# Substitutions in a nanobody designed against a DUF1573 domain-containing protein

The target is a DUF1573 domain-containing protein.

Target sequence: MDFNNNADQMEAAATPEFSGPTTSISFTKTNHDFGTLKEGIRVNEKFKFTNTGSEPLIITNAKGSCGCTVPDYPRNPIPPGGTGEIVVEYNSTNRSGNVTNTVTITANTQPAETTLRISANVVKES

Starting nanobody, numbered sequentially along the chain: QVQLVESGGGLVQPGGSLRLSCAASGSSFNILYEGWYRQAPGKQRELVAHITNEGEIWYADSVKGRFTISRDNAKNTVYLQMNSLKPEDTAVYYCNEWRIKRDPKDPGKGKLYFSWGQGTQVTVSS

Folding the sequences together gives this model.
């Protein structure tokens, strides 16, 4: 095991799972309120982002906080200055009241994880 | 471990052409994409071109229309055809490869790997 504590390049390390080049991701928004929804419907919202760095942006995972919140993300690299979107679907089936759910995006960025949030007030009427 | 070996560099007059090759050897599973970086003396490394596993191609604005990336999967070789070369193209050119490995206990998580070779010198001068 290496005991060298020479930190010049290691302080630039972006993710615990990746030691290669890193970049930056910038979302136009990270929160979305669907407002009042009937129970038993599906809605979606797009979270647009830009690769603001000089390396390719690679998203390796997007995971919702529950099965009711399902993200979709581009699998191909996003070039420097390029754009993309995370599509988040919310299913209000078997839900009621005020809800808040998250989507965690993992990429070659610093920090590696970015959190998106959705909220809604689900009513069972009708 | 993946080994990347570049070849095809050299001295060429302005307006001339070179074809760089990047041969990959070793175990190279789960490839996301391959590409080329370059670094001129005293300058930061810049991404020049990439080609994804699905064949999508990107070029930096400084080389678009002059450079062409391609891949021969049978030979595990990526090429960069460089036409209409200019003195500002003088640099060491590095091929690279990005790979992803999924966690068998959590397949939603991916781990990125990045490799690049030792480089090949391209000099464009009268």
């Amino acid at each position: 095991m290496d005991f060298n504590n020479n930190a010049d390049q290691m302080e630039a390390a972006a993710t615990p799972e990746f030691s290669g080049p890193t970049t930056s991701i910038s979302f136009t928004k990270t929160n979305h309120d669907f407002g009042t929804l009937k129970e038993g419907i599906r809605v979606n919202e797009k979270f647009k982002f830009t690769n603001t760095g000089s390396e390719p942006l690679i998203i390796t995972n997007a995971k919702g906080s529950c099965g009711c919140t399902v993200p979709d993300y581009p699998r191909n690299p996003i070039p420097p200055g390029g754009t993309g979107e995370i599509v988040v679907e919310y299913n209000s089936t078997n839900r009621s009241g005020n809800v808040t759910n998250t989507v965690t995006i993992t990429a070659n960025t610093q920090p590696a994880e970015t959190t998106l949030r959705i909220s809604a007030n689900v009513v069972k009427e009708s | 471990q993946v080994q990347l070996v570049e070849s095809g560099g050299g001295l060429v007059q302005p307006g001339g052409s070179l074809r760089l090759s990047c041969a990959a050897s070793g175990s190279s599973f789960n490839i996301l994409y391959e590409g080329w970086y370059r670094q001129a003396p005293g300058k930061q490394r810049e991404l020049v071109a990439h080609i994804t596993n699905e064949g999508e191609i990107w070029y930096a604005d400084s080389v678009k229309g002059r450079f062409t990336i391609s891949r021969d999967n049978a030979k595990n070789t990526v090429y960069l055809q460089m036409n209409s070369l200019k003195p500002e193209d003088t640099a060491v050119y590095y091929c690279n490869e990005w790979r992803i490995k999924r966690d068998p206990k959590d397949p939603g998580k991916g781990k990125l790997y990045f490799s690049w070779g030792q480089g090949t010198q391209v000099t464009v001068s009268s």

All structures and binding effects described here are computed predictions, not measurements.

## 1. G110S and F114Y

G110S with F114Y is predicted to be a neutral change. In the binder's CDR3, Y114 covers target F18, G20 and P21 as phenylalanine does, and S110, like glycine, only grazes target T60. The nanobody shifts and its E54 gains a hydrogen bond to target N76, without net benefit. The starting design remains the parent, the best design so far.

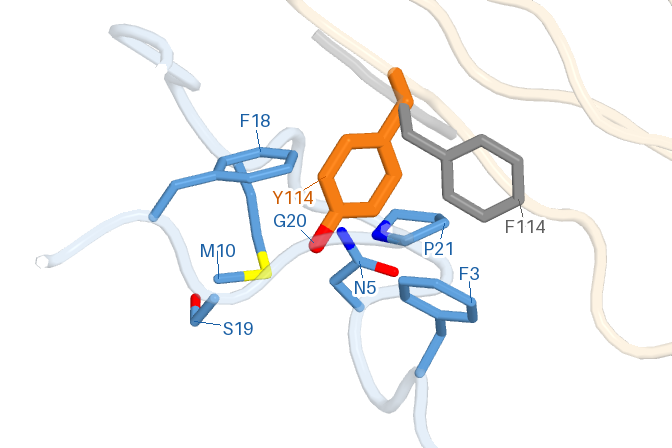
F114Y near target F18, G20 and P21, with the old side chain gray, the new one orange and target residues blue. The close-ups each come from a single predicted structure, whose polar contacts are dashed; some don't hold up in repeat predictions, and the text doesn't count them.

## 2. W98L and L112I

W98L and L112I together reduce predicted binding. Binder W98 in CDR3 spans target F18, P21, P56, I58 and N108, whereas leucine reaches only I58. Binder L112 lies against target F18, I58 and T60, whereas isoleucine keeps only T60. Poorer coverage of this largely nonpolar surface is the likely cause, and the parent is retained.

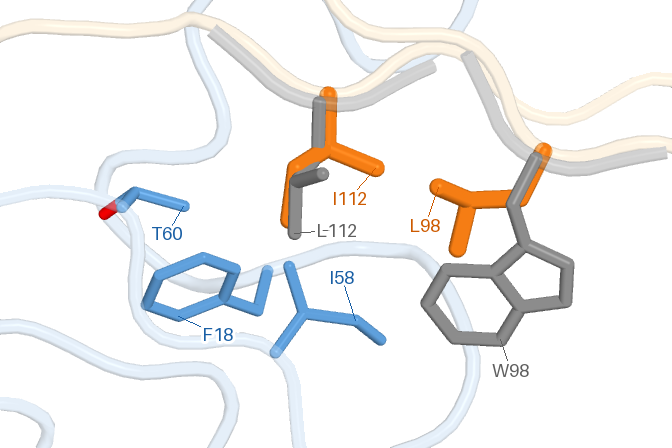
W98L and L112I beside target F18, I58 and T60.

## 3. E56A and L112V

Against the parent, the E56A and L112V mutant is modelled as worse. Alanine removes the CDR2 hydrogen bond from position 56 to target N76, although binder E54 forms one instead. The shorter V112 loses target I58, and binder W98 and F114 both leave target F18. Because the hydrogen bond is replaced, lost packing seems the likelier explanation.

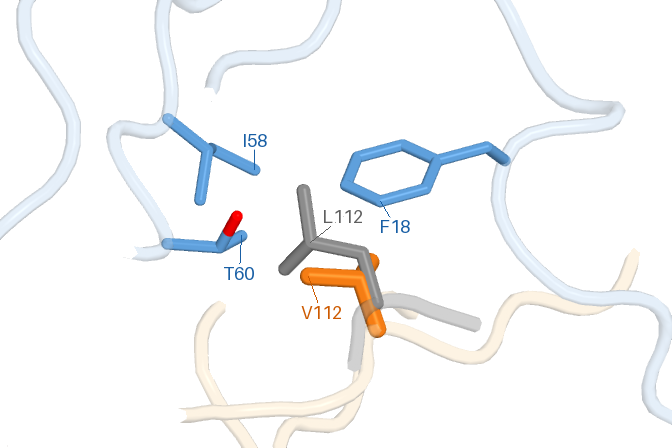
L112V with target F18, I58 and T60.

## 4. G108N and L112F

With G108N and L112F, predicted binding stays level. Binder G108 merely brushes target T60 and N61, while the asparagine forms hydrogen bonds with target Y73 and R75. However, binder F112 loses target F18, and binder W98 loses target P21 and P56. These gains and losses may cancel, and neither substitution is kept.

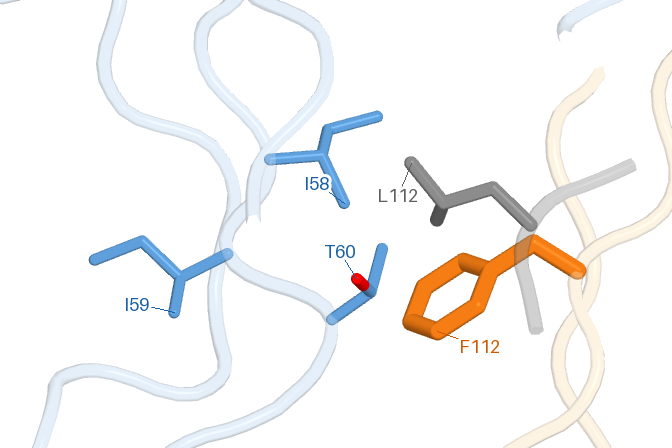
L112F next to target I58, I59 and T60.

## 5. R102S and L112V

R102S with L112V is a predicted regression from the parent. Binder R102 hydrogen-bonds to the backbone of target T60 but sits near the positive charge of target R75. Serine removes both the bond and the potential repulsion. Binder V112 keeps only target F18, and binder I100 also leaves T60, suggesting that CDR3 loosens its hold there.

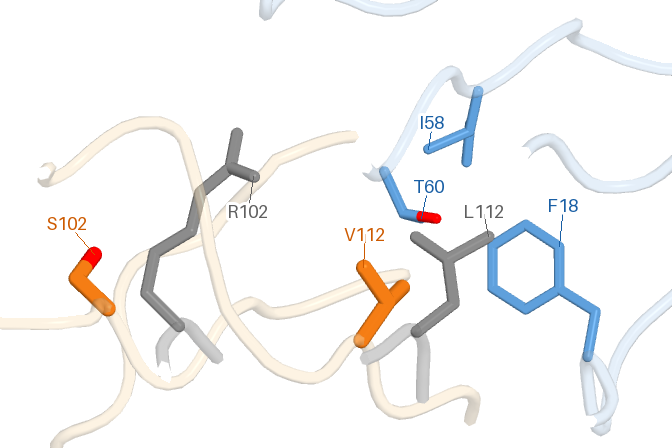
R102S and L112V near target F18, I58 and T60.

## 6. R102Y and Y113D

Once R102Y and Y113D are made, the modelled interaction is about as strong as the parent's. Binder Y102 gives up the bond to target T60 but rests against target R75 and hydrogen-bonds to it, plausibly an even exchange. Binder Y113 only skims target F18, and aspartate makes no lasting contact. The parent stays.

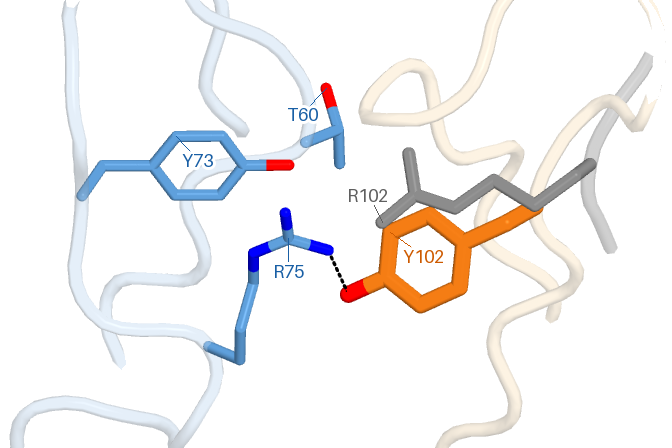
R102Y among target T60, Y73 and R75.

## 7. G108N and K109R

G108N with K109R is expected to give a better binder. Both CDR3 positions have only marginal contacts in the parent. Binder N108 now hydrogen-bonds to target R75 and, through its backbone, to target Y73, while binder R109 settles against target N61. Engaging this polar region without losing packing probably explains the gain, though neither substitution is tested alone. This mutant becomes the parent.

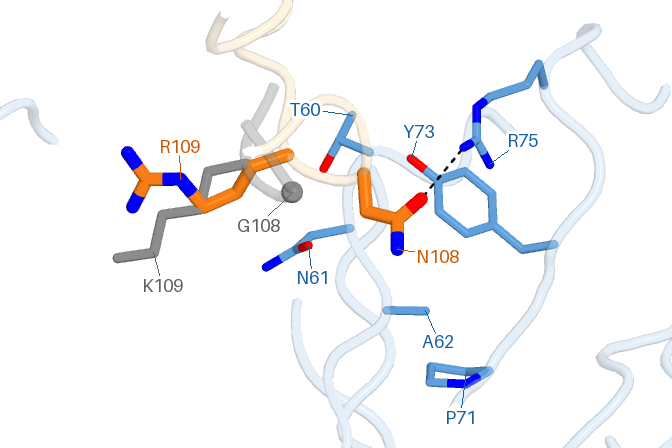
G108N and K109R with target N61, Y73 and R75.

## 8. L32Y and L112G

The effect of L32Y and L112G is to lower predicted binding. In CDR1, Y32 keeps leucine's contacts with target I58 and P77, adds N76, and hydrogen-bonds to the R75 backbone. Binder G112, lacking a side chain, abandons target F18 and I58. New hydrogen bonds, including those from binder N108 to target A62 and P71, apparently fail to compensate.

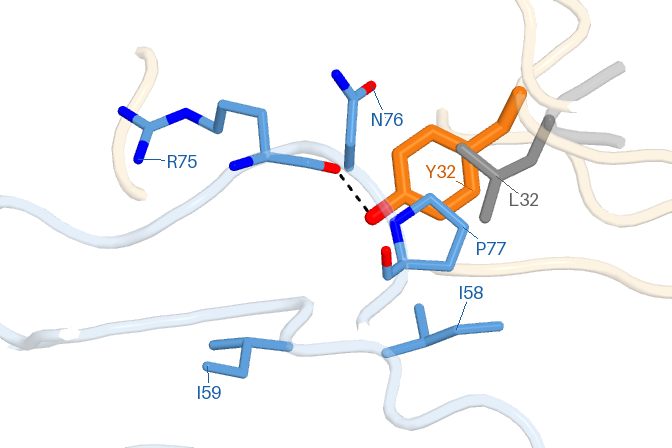
L32Y beside target I58, R75, N76 and P77.

## 9. I100Q, R109Y and G110Q

Relative to the parent, the I100Q, R109Y and G110Q mutant is computed to be far worse. Binder I100 and R109 lean on target T60 and N61, respectively, and binder G110 shares a backbone-to-backbone hydrogen bond with T60. Their replacements make only glancing contacts, suggesting that this target strand is an important attachment for CDR3.

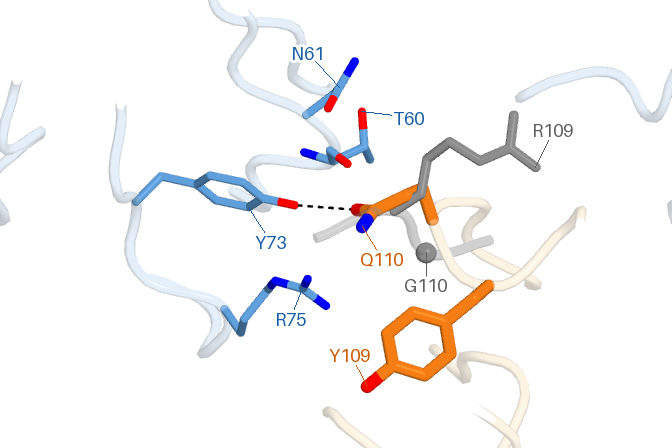
R109Y and G110Q near target T60, N61, Y73 and R75.

## 10. Y33W and L112N

With Y33W and L112N, predicted binding falls sharply. Binder W33 meets target P56 and P77 as tyrosine does. Binder N112 loses target I58, and in the shifted complex binder F114 leaves target F18. A polar amide probably suits this nonpolar patch poorly, although the bulkier tryptophan may also contribute.

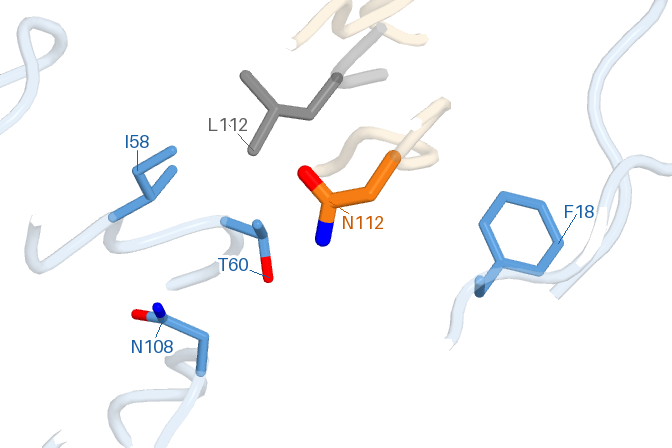
L112N with target F18, I58, T60 and N108.

## 11. W98L and Y113P

W98L with Y113P is a large predicted step back from the parent. Binder L98 retains target F18 and I58 but loses target P21, P56 and N108. Position 113 has little contact to lose, but proline restricts the backbone and could distort CDR3 between L112 and F114. Either effect may be responsible.

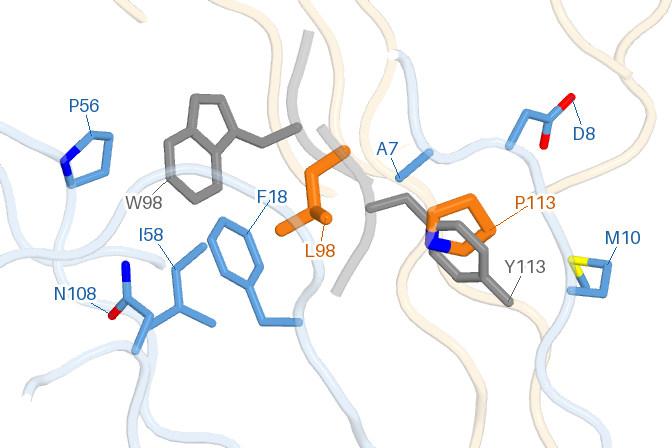
W98L and Y113P near target F18, P56, I58 and N108.

## 12. L32Y, W98F and L112Y

Once L32Y, W98F and L112Y are introduced, the modelled interaction is severely undermined. The nanobody moves, its Y32 losing target I58 and P77. Binder F98 keeps only target I58, and binder Y112 only target T60, so neither reaches target F18. Aromatic character alone seems insufficient to cover this surface.

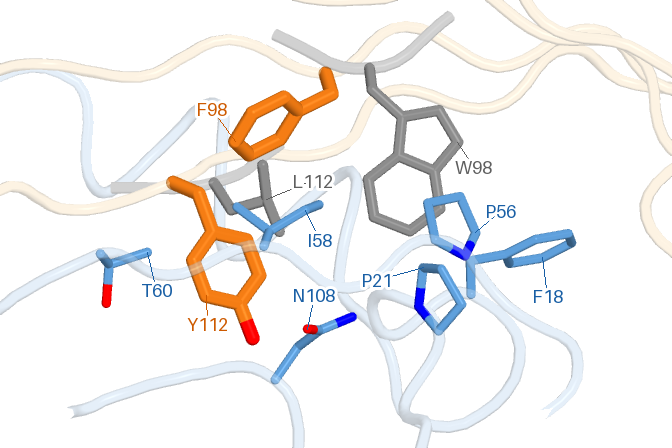
W98F and L112Y among target F18, P21, P56, I58 and T60.

## 13. E54D and W98Y

E54D with W98Y is predicted to make a better binder. In CDR2, the shorter D54 turns a marginal contact with target N76 into a hydrogen bond. Binder Y98 loses target N108 but still spans F18, P21, P56 and I58. The new bond and preserved coverage may outweigh binder W58 leaving target P79 and P80. Both substitutions pass into the new parent.

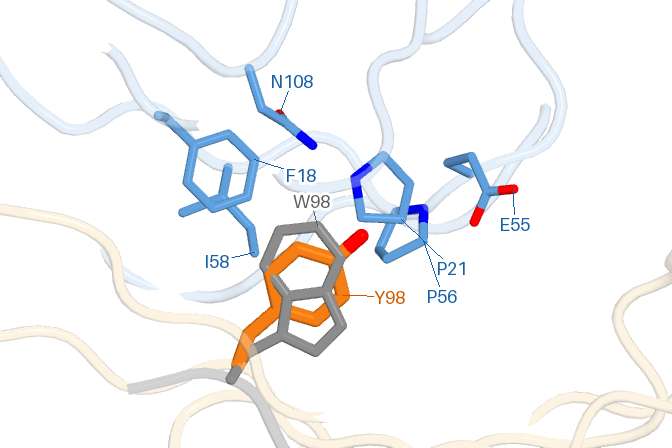
W98Y against target F18, P21, P56 and I58.

## 14. I31L, Y33L and P107S

Together, I31L, Y33L and P107S boost predicted binding. Their own contacts do not explain this: binder position 31 stays off the target, L33 keeps target P56 and P77, and position 107 still grazes target R75. The benefit may come from a repositioning that brings framework L47 against target P56 and P80, and CDR2 H50 against P56. All three are carried forward.

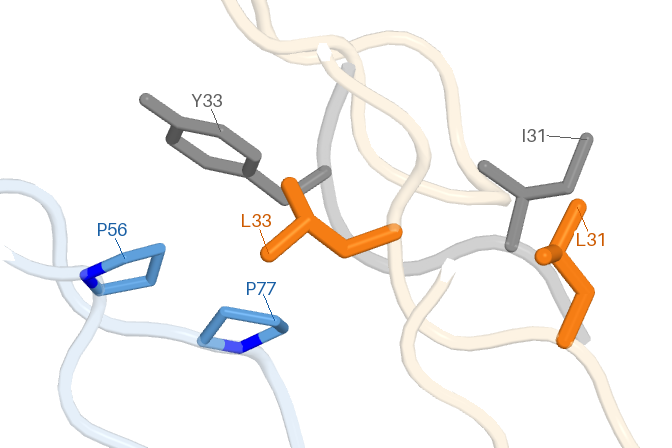
I31L and Y33L with target P56 and P77.

## 15. L33A and L112I

Compared with the new parent, the L33A and L112I mutant is modelled as worse. Binder A33 loses target P56 and scarcely reaches P77, while binder I112 loses target I58 and N108. Shortening one leucine and moving the branch point of the other probably loosens the fit, despite contacts gained elsewhere.

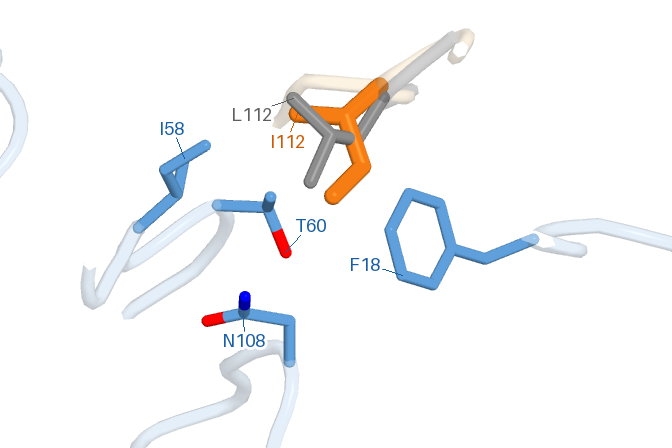
L112I beside target F18, I58, T60 and N108.

## 16. G110L and F114H

With G110L and F114H, predicted binding holds steady. Binder L110 preserves the backbone hydrogen bond with target T60 and also nestles against that residue. Binder H114 covers target F18, G20 and P21 like phenylalanine, suggesting that various flat rings serve here. The parent is unchanged.

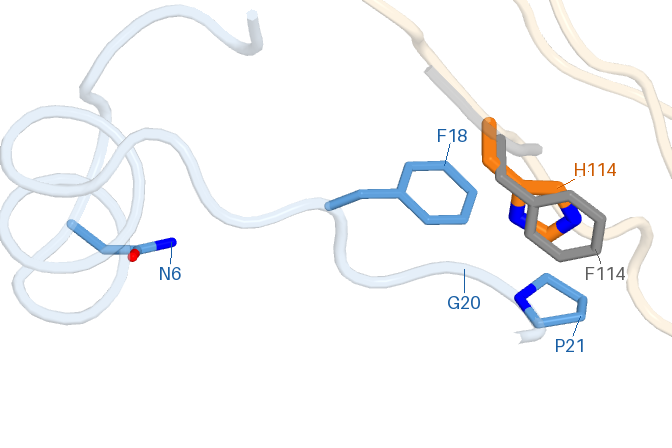
F114H near target F18, G20 and P21.

## 17. R102D and L112I

R102D with L112I is a computed regression from the parent. Aspartate might be expected to attract target R75, but it makes no stable contact and forfeits arginine's hydrogen bond to target Y73. Binder I112 loses target F18, and binder N108 and R109 lose their holds on target Y73, R75 and N61, suggesting a broader displacement of CDR3.

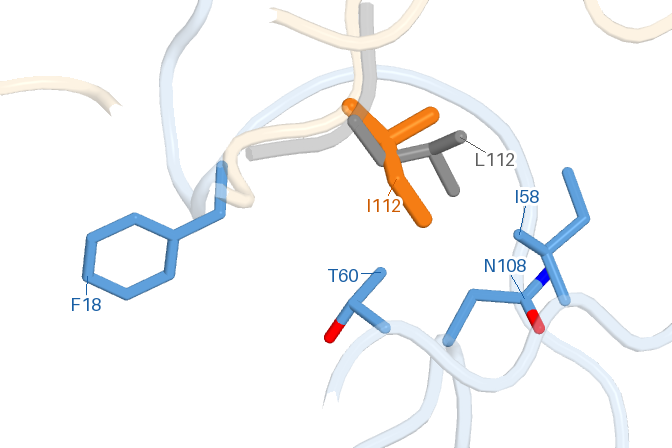
L112I shown with target F18, I58, T60 and N108.

## Final design and target preferences

Mutant 14 is the best design overall and is predicted to bind far better than the start, with a confidently modelled interface. It carries I31L, Y33L, E54D, W98Y, P107S, G108N and K109R.

Final sequence: QVQLVESGGGLVQPGGSLRLSCAASGSSFNLLLEGWYRQAPGKQRELVAHITNDGEIWYADSVKGRFTISRDNAKNTVYLQMNSLKPEDTAVYYCNEYRIKRDPKDSNRGKLYFSWGQGTQVTVSS

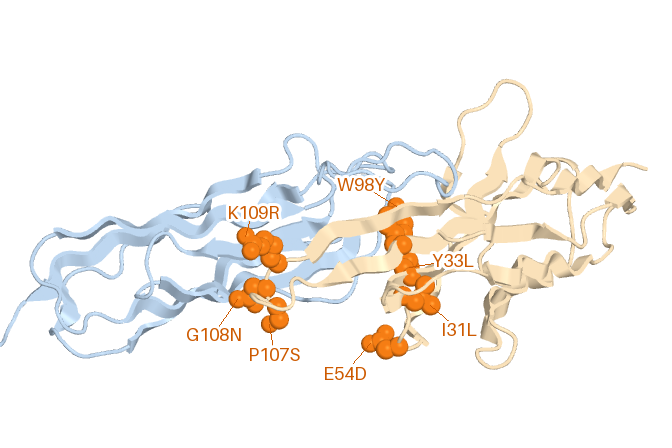
The final complex, with the target pale blue, the binder pale orange and side chains that differ from the start as orange spheres.

Because every mutant combines substitutions, preferences at single positions are inferences. The predictions favor broad coverage of target F18, P21, P56 and I58, with tyrosine or tryptophan at binder position 98, leucine at 112 and a flat ring at 114. Every mutant replacing L112 fares worse except the one pairing phenylalanine with G108N. Target P56, P77, P79 and P80 suit close packing by binder L33, L47, H50 and W58.

Around this core, the predictions favor hydrogen bonds from binder D54 to target N76, from binder N108 to target Y73 and R75, and between the backbones of binder position 110 and target T60. Binder I100 and R109 support that strand, and framework Y37, never varied, bonds to target E55.

The predictions disfavor small, polar or β-branched residues at binder position 112, leucine or phenylalanine at 98, and changes that detach CDR3 from target T60 and N61. Added hydrogen bonds appear to help only while the central nonpolar patch stays covered.